# Mutating a minibinder against CsrA

CsrA is a small RNA-binding protein that regulates translation in Gammaproteobacteria. The site considered here is made mostly of β-strands and their connecting loops.

Target sequence: MLILTRRVGESLMIGDEINVTVLSIRGNQVRIGVNAPKDVSVHREEIYERIRTEGEVPEGEDDSPEKDSTS

Starting 79-residue minibinder: SNFYEIDINPKRDDDIVTEIFNIRHKDTVVEVTFKVKRGKDGKPVIIGEPEVKGGKVSPRMMEILKVIALIAYEIFINQ

The binder's first strand paired with the target strand running from V30 to A36, its helix lay against target I14, I18 and V20, and another stretch followed target S41 to E45. Each step mutated the parent sequence, meaning the best binder so far. All structures and outcomes came from a prediction model, and no binding was measured.

## Step 1: F3L and I64F

F3->L with I64->F left predicted binding about the same, so the parent stayed. On the first strand, L3 kept target N35 but lost G33 and V34. On the helix, F64 traded target V40 for I14, V20 and V34. Gains and losses may have cancelled.

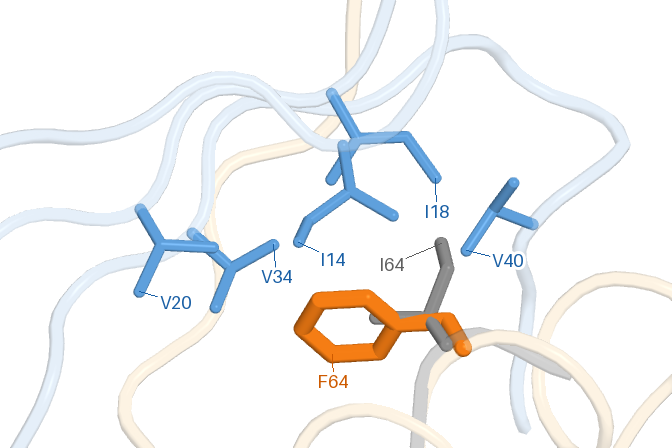
I64->F near target I14, I18 and V20, with the old side chain gray, the new one orange and target residues blue. In every panel, a dashed line is a polar contact in that particular model; the text follows the consensus of the predictions, so the two can differ.

## Step 2: S1E, G55R and V57N

S1->E, G55->R and V57->N were predicted to weaken binding. Positions 1 and 55 only grazed the target before and after, but polar N57 gave up valine's packing against target V42, a plausible cost. Binder G54 also lost its backbone hydrogen bond to target E45.

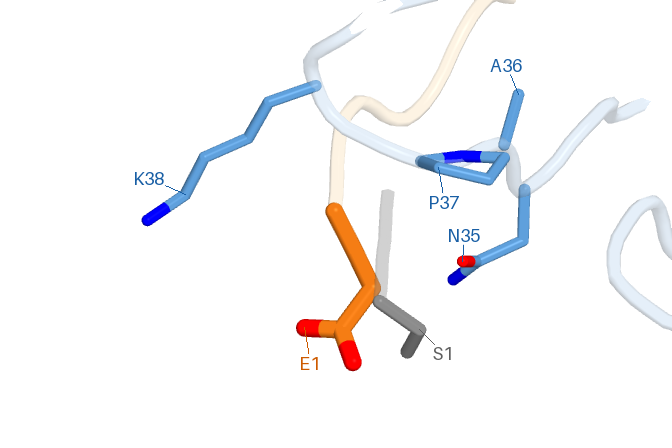
S1->E beside target N35 through K38.

## Step 3: Y4A, V30E and V67A

Y4->A, V30->E and V67->A made a far poorer predicted binder. The model could not place it reliably, so its contacts were unknown. The original side chains had covered target V40, V42 and I14, and shrinking two while charging the third probably removed too much hydrophobic support.

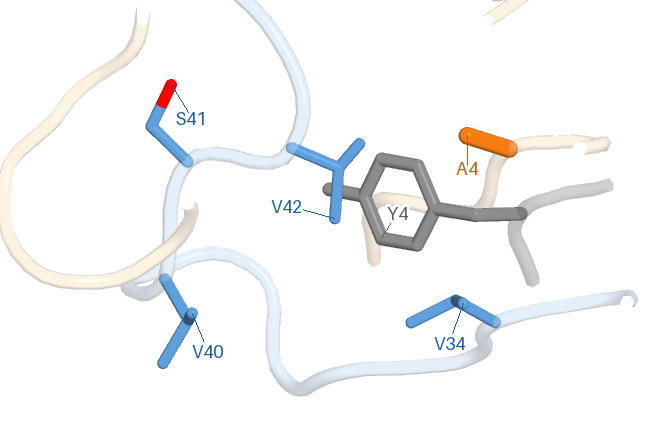
Y4->A with target V34, V40, S41 and V42.

## Step 4: Y4F and P10F

Y4->F with P10->F was predicted to bind more tightly and became the parent sequence. Without its hydroxyl, F4 lost a hydrogen bond to the target V40 backbone but added packing on V34 and S41. F10, which has the backbone NH that proline lacks, hydrogen-bonded to target N28 and also reached Q29 and V30. Either mutation could have driven the gain.

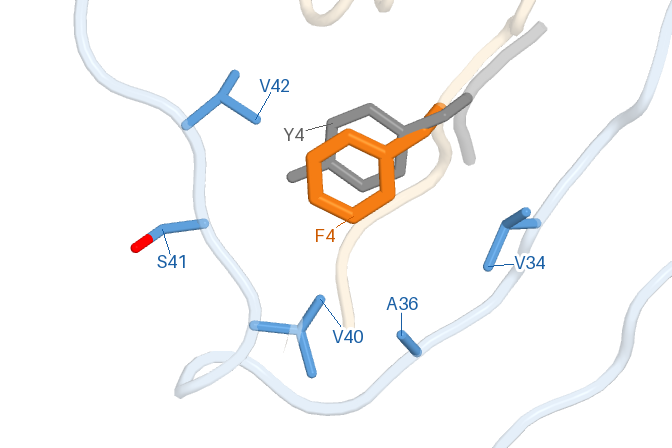
Y4->F among target V34, V40, S41 and V42.

## Step 5: E5D, G54D and V67I

The ranking hardly moved with E5->D, G54->D and V67->I, which were not kept. D5 took over the salt bridge to target R31 from binder D7, while D54 lost the backbone bond to target E45. I67 covered target I14 as valine had.

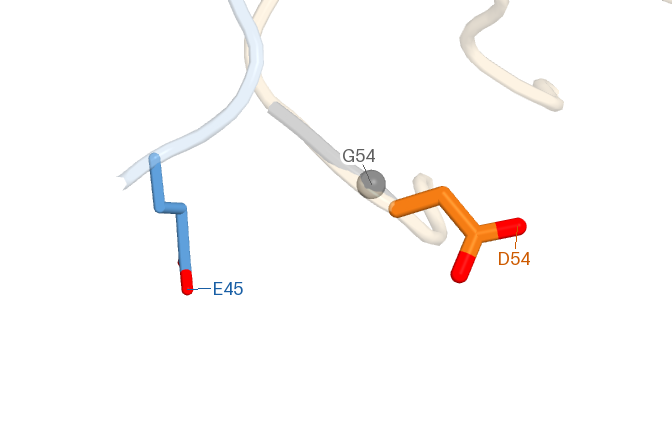
G54->D near target E45.

## Step 6: F3Y and T28S

F3->Y and T28->S ranked level with the parent, which stayed. Y3 preserved the ring's packing on target G33, V34 and N35. The smaller S28 largely withdrew from target V42 through R44, while binder D27 gained a hydrogen bond to R44, perhaps compensating.

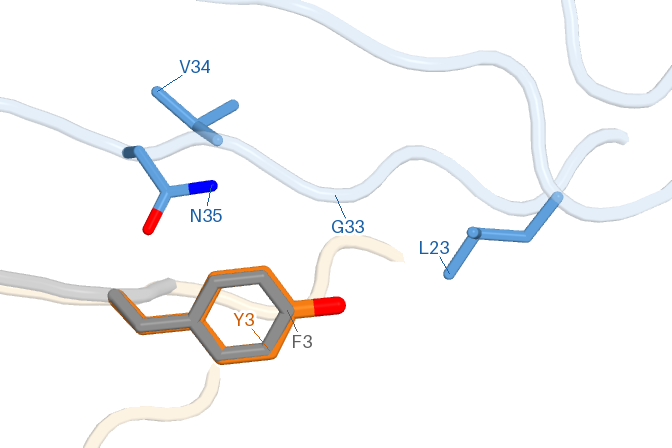
F3->Y over target G33, V34 and N35.

## Step 7: F10D, S58M and I64F

F10->D, S58->M and I64->F were predicted to destabilize the complex. D10 kept its backbone bond to target N28 but left Q29 and V30. M58 reached target H43 and Y48, at the price of serine's hydrogen bonds to the D39 and S41 backbones. F64 made the same contacts as in step 1, so the other two mutations were likelier causes.

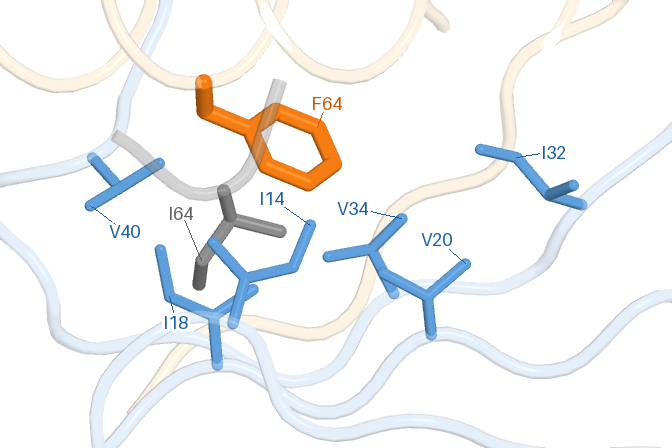
I64->F among target I14, I18, V20 and V34.

## Step 8: I8W, K56S and I68F

With I8->W, K56->S and I68->F, the design ranked far worse. S56 and F68 retained their predecessors' contacts. W8 newly packed on target V30, while binder F10 lost V30, Q29 and its backbone bond to N28. The bulky indole may have displaced its strand neighbor.

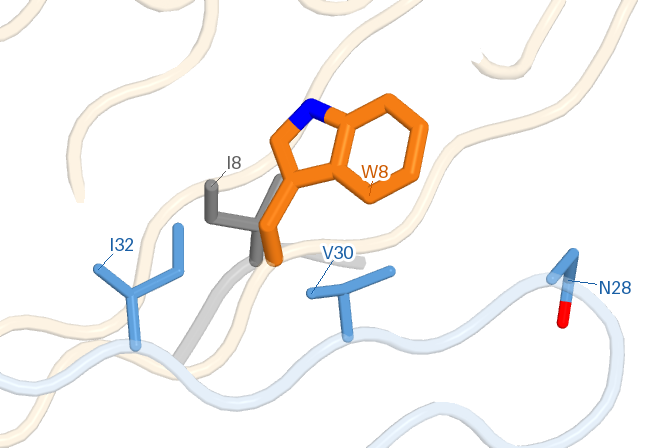
I8->W near target N28, V30 and I32.

## Step 9: I8F, D27W and R60Y

I8->F, D27->W and R60->Y were predicted to weaken binding greatly. F8 settled on target V30, and binder F10 lost the same contacts again. Y60 added packing on target I18 but could not replace arginine's salt bridges to E17 and D39. W27, in a loop, only brushed target R44.

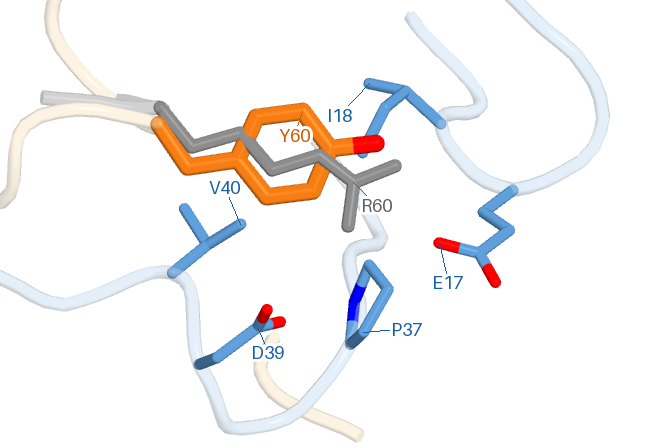
R60->Y near target E17, I18, D39 and V40.

## Step 10: F3L, F4W and I68F

F3->L, F4->W and I68->F gave a much poorer predicted binder. L3 shed the contacts it had shed harmlessly in step 1, while W4 and F68 touched the same target residues as before. Binder I71 lost target L12. Crowding by the larger rings was possible, but the contacts did not explain so large a drop.

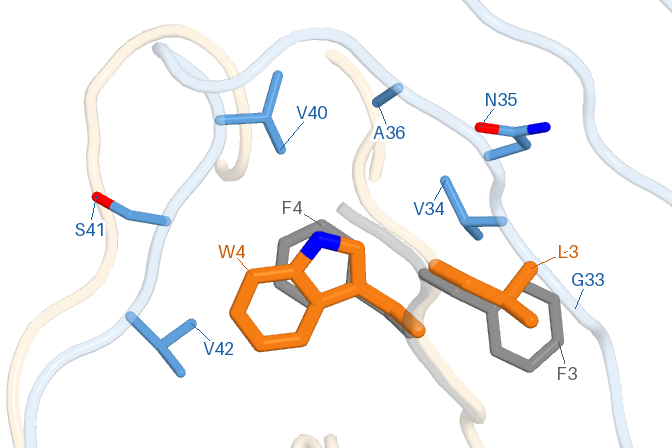
F4->W and F3->L with target G33 through A36 and V40 through V42.

## Step 11: E5R, K56D and I68L

Predicted binding was essentially unchanged by E5->R, K56->D and I68->L, so the parent remained. Both charge reversals were probably tolerated because position 5 hardly met the target and position 56 held target H43 through its backbone. L68 kept target V20 but lost I32.

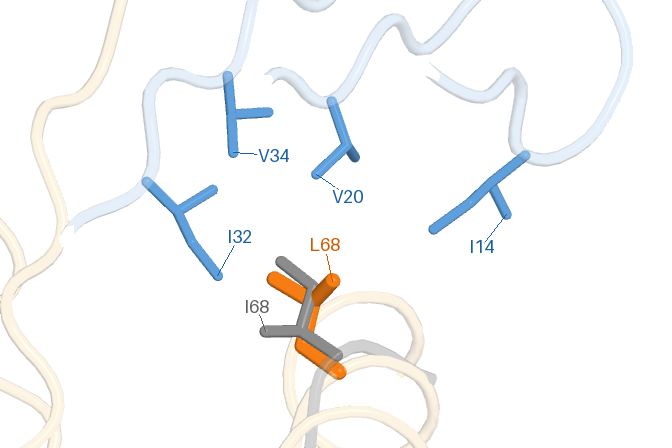
I68->L near target V20 and I32.

## Step 12: D7E and D27N

D7->E plus D27->N ranked about the same and was set aside. The longer E7 exchanged a salt bridge with target R31 for a hydrogen bond and packing with Q29, apparently an even trade. N27 made only glancing contact with target R44.

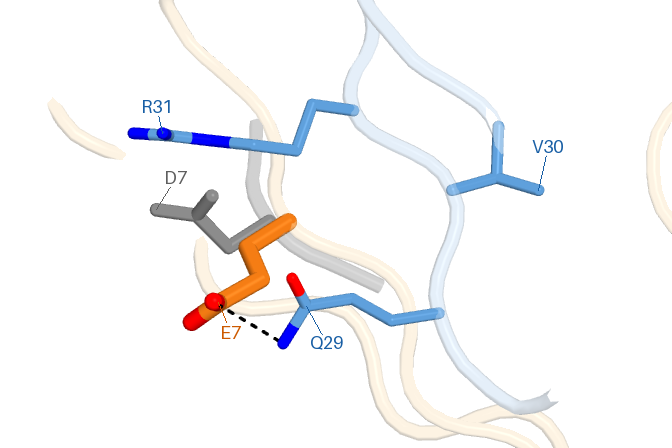
D7->E beside target Q29 and R31.

## Step 13: G55N, E74I and F76L

The variant carrying G55->N, E74->I and F76->L was predicted to bind more weakly. N55 gained packing on target H43 and R44, but on the helix, position 74 lost target L4 and position 76 lost N28. Those losses may have mattered, as may glycine's backbone freedom.

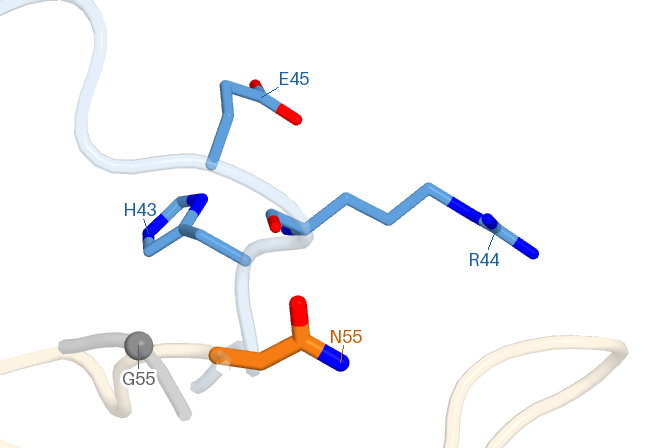
G55->N beside target H43, R44 and E45.

## Step 14: I64K and I68L

I64->K and I68->L were predicted to destabilize the complex severely. K64 kept target I18 but lost V40, while L68 added I14 to V20 and I32. Since L68 was tolerated in step 11, the likelier problem was lysine's charge on a hydrophobic surface.

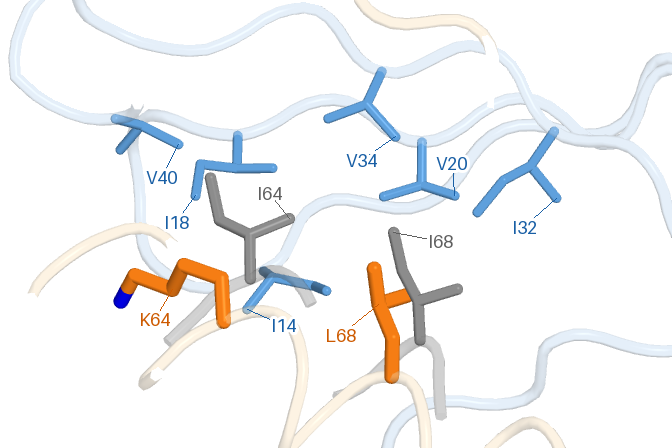
I68->L and I64->K near target I14, I18, V20 and V40.

## Step 15: F10Y, K56L and R60I

F10->Y, K56->L and R60->I ranked worse. Y10 held target N28 but not Q29 or V30, and I60 kept target V40 without the salt bridges to E17 and D39. New packing of L56 on target H43 and Y48 apparently fell short of compensating.

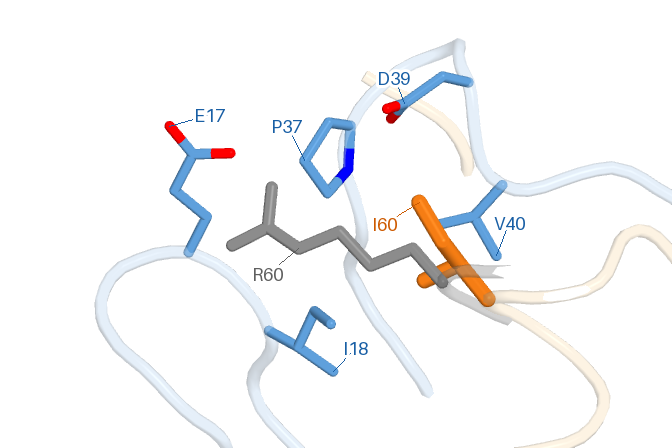
R60->I near target E17, D39 and V40.

## Step 16: I8M, R60L and F76L

Combining I8->M, R60->L and F76->L was predicted to weaken binding sharply. Like both aromatics before it, M8 packed on target V30 while binder F10 lost Q29 and V30. L60 touched target D39 and V40 but offered no charge, and L76 left target N28. The blame could not be divided.

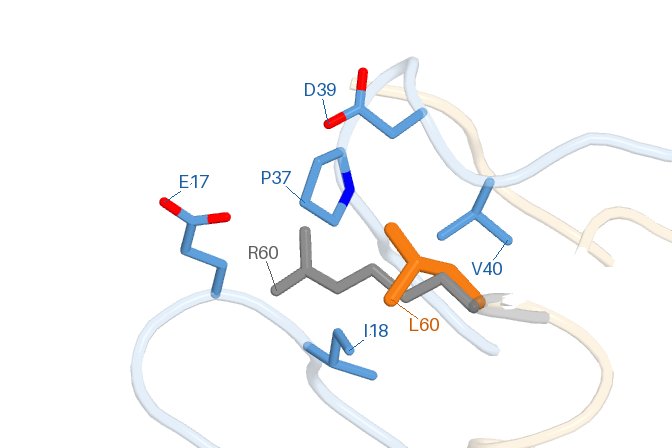
R60->L near target E17, D39 and V40.

## Step 17: F4Y, L70A and F76T

F4->Y, L70->A and F76->T produced a poorer predicted binder. Y4 regained its hydrogen bond to the target V40 backbone but lost packing on V34, S41 and V42, suggesting that the hydroxyl was a poor bargain. T76 also lost target N28, while position 70 had no lasting target contact in either form.

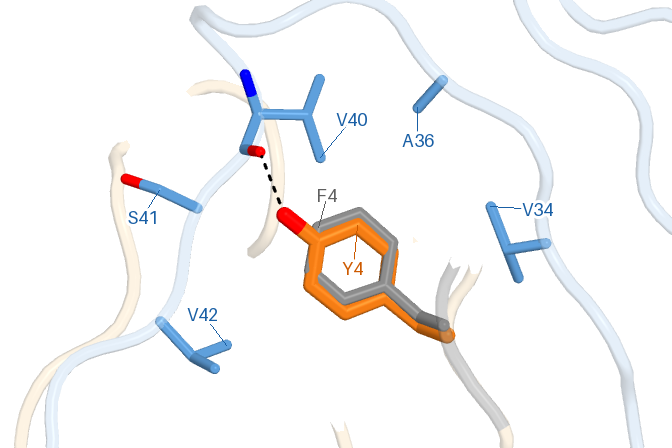
F4->Y among target V34, V40, S41 and V42.

## Step 18: T28I, I64V and I71M

T28->I, I64->V and I71->M were predicted to strengthen binding, and all were carried forward. I28 lost target H43 but presented a fully nonpolar side chain to V42 and R44. V64 exchanged target V40 for I14 while keeping I18. The long, flexible M71 reached target L4 as well as L12. Together they probably improved the hydrophobic fit.

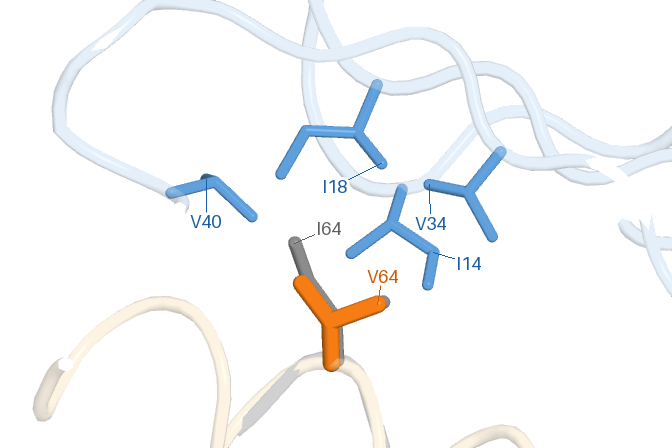
I64->V near target I14, I18 and V40.

## Step 19: G55A and M71L

G55->A with M71->L ranked worse than the new parent. A55 skirted target H43 through E45 just as glycine had, and branched L71 kept target L12 but swapped L4 for T5. The cost may have come from methionine's lost reach or from restricting the backbone at position 55.

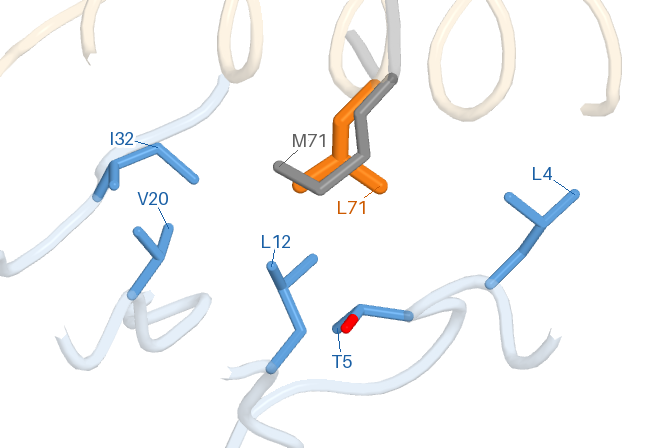
M71->L near target L4, T5 and L12.

## What CsrA wants from a binder

The best design came from step 18. It carried Y4->F, P10->F, T28->I, I64->V and I71->M, ranked far better than the start and had a confidently predicted interface.

Final sequence: SNFFEIDINFKRDDDIVTEIFNIRHKDIVVEVTFKVKRGKDGKPVIIGEPEVKGGKVSPRMMEVLKVIALMAYEIFINQ

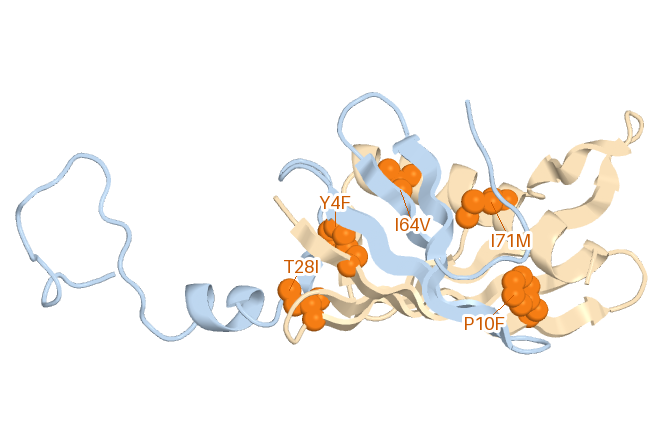
The final complex, with the target pale blue, the binder pale orange and side chains that differ from the start as orange spheres.

The predictions favored a strand paired along target N28 to A36 through binder positions 2, 4, 6, 8 and 10. Phenylalanine suited position 4, against target V34, V40 and V42, and position 10, against N28 through V30. Binder I28, V30 and M61 surrounded target V42, while V64, V67, I68 and M71 laid aliphatic or methionine side chains across target L4, L12, I14, I18, V20 and I32.

At the polar edge, the predictions favored binder R60 beside target D39 and S58 bonding to the target backbone. Positions 3, 5, 7 and 56 accepted some variation.

Every variant replacing binder I8, G55, R60 or F76 ranked worse, although those mutations always came with others. With the same caveat, the predictions argued against charge at binder positions 30 and 64, tryptophan or alanine at 4, and phenylalanine at 68.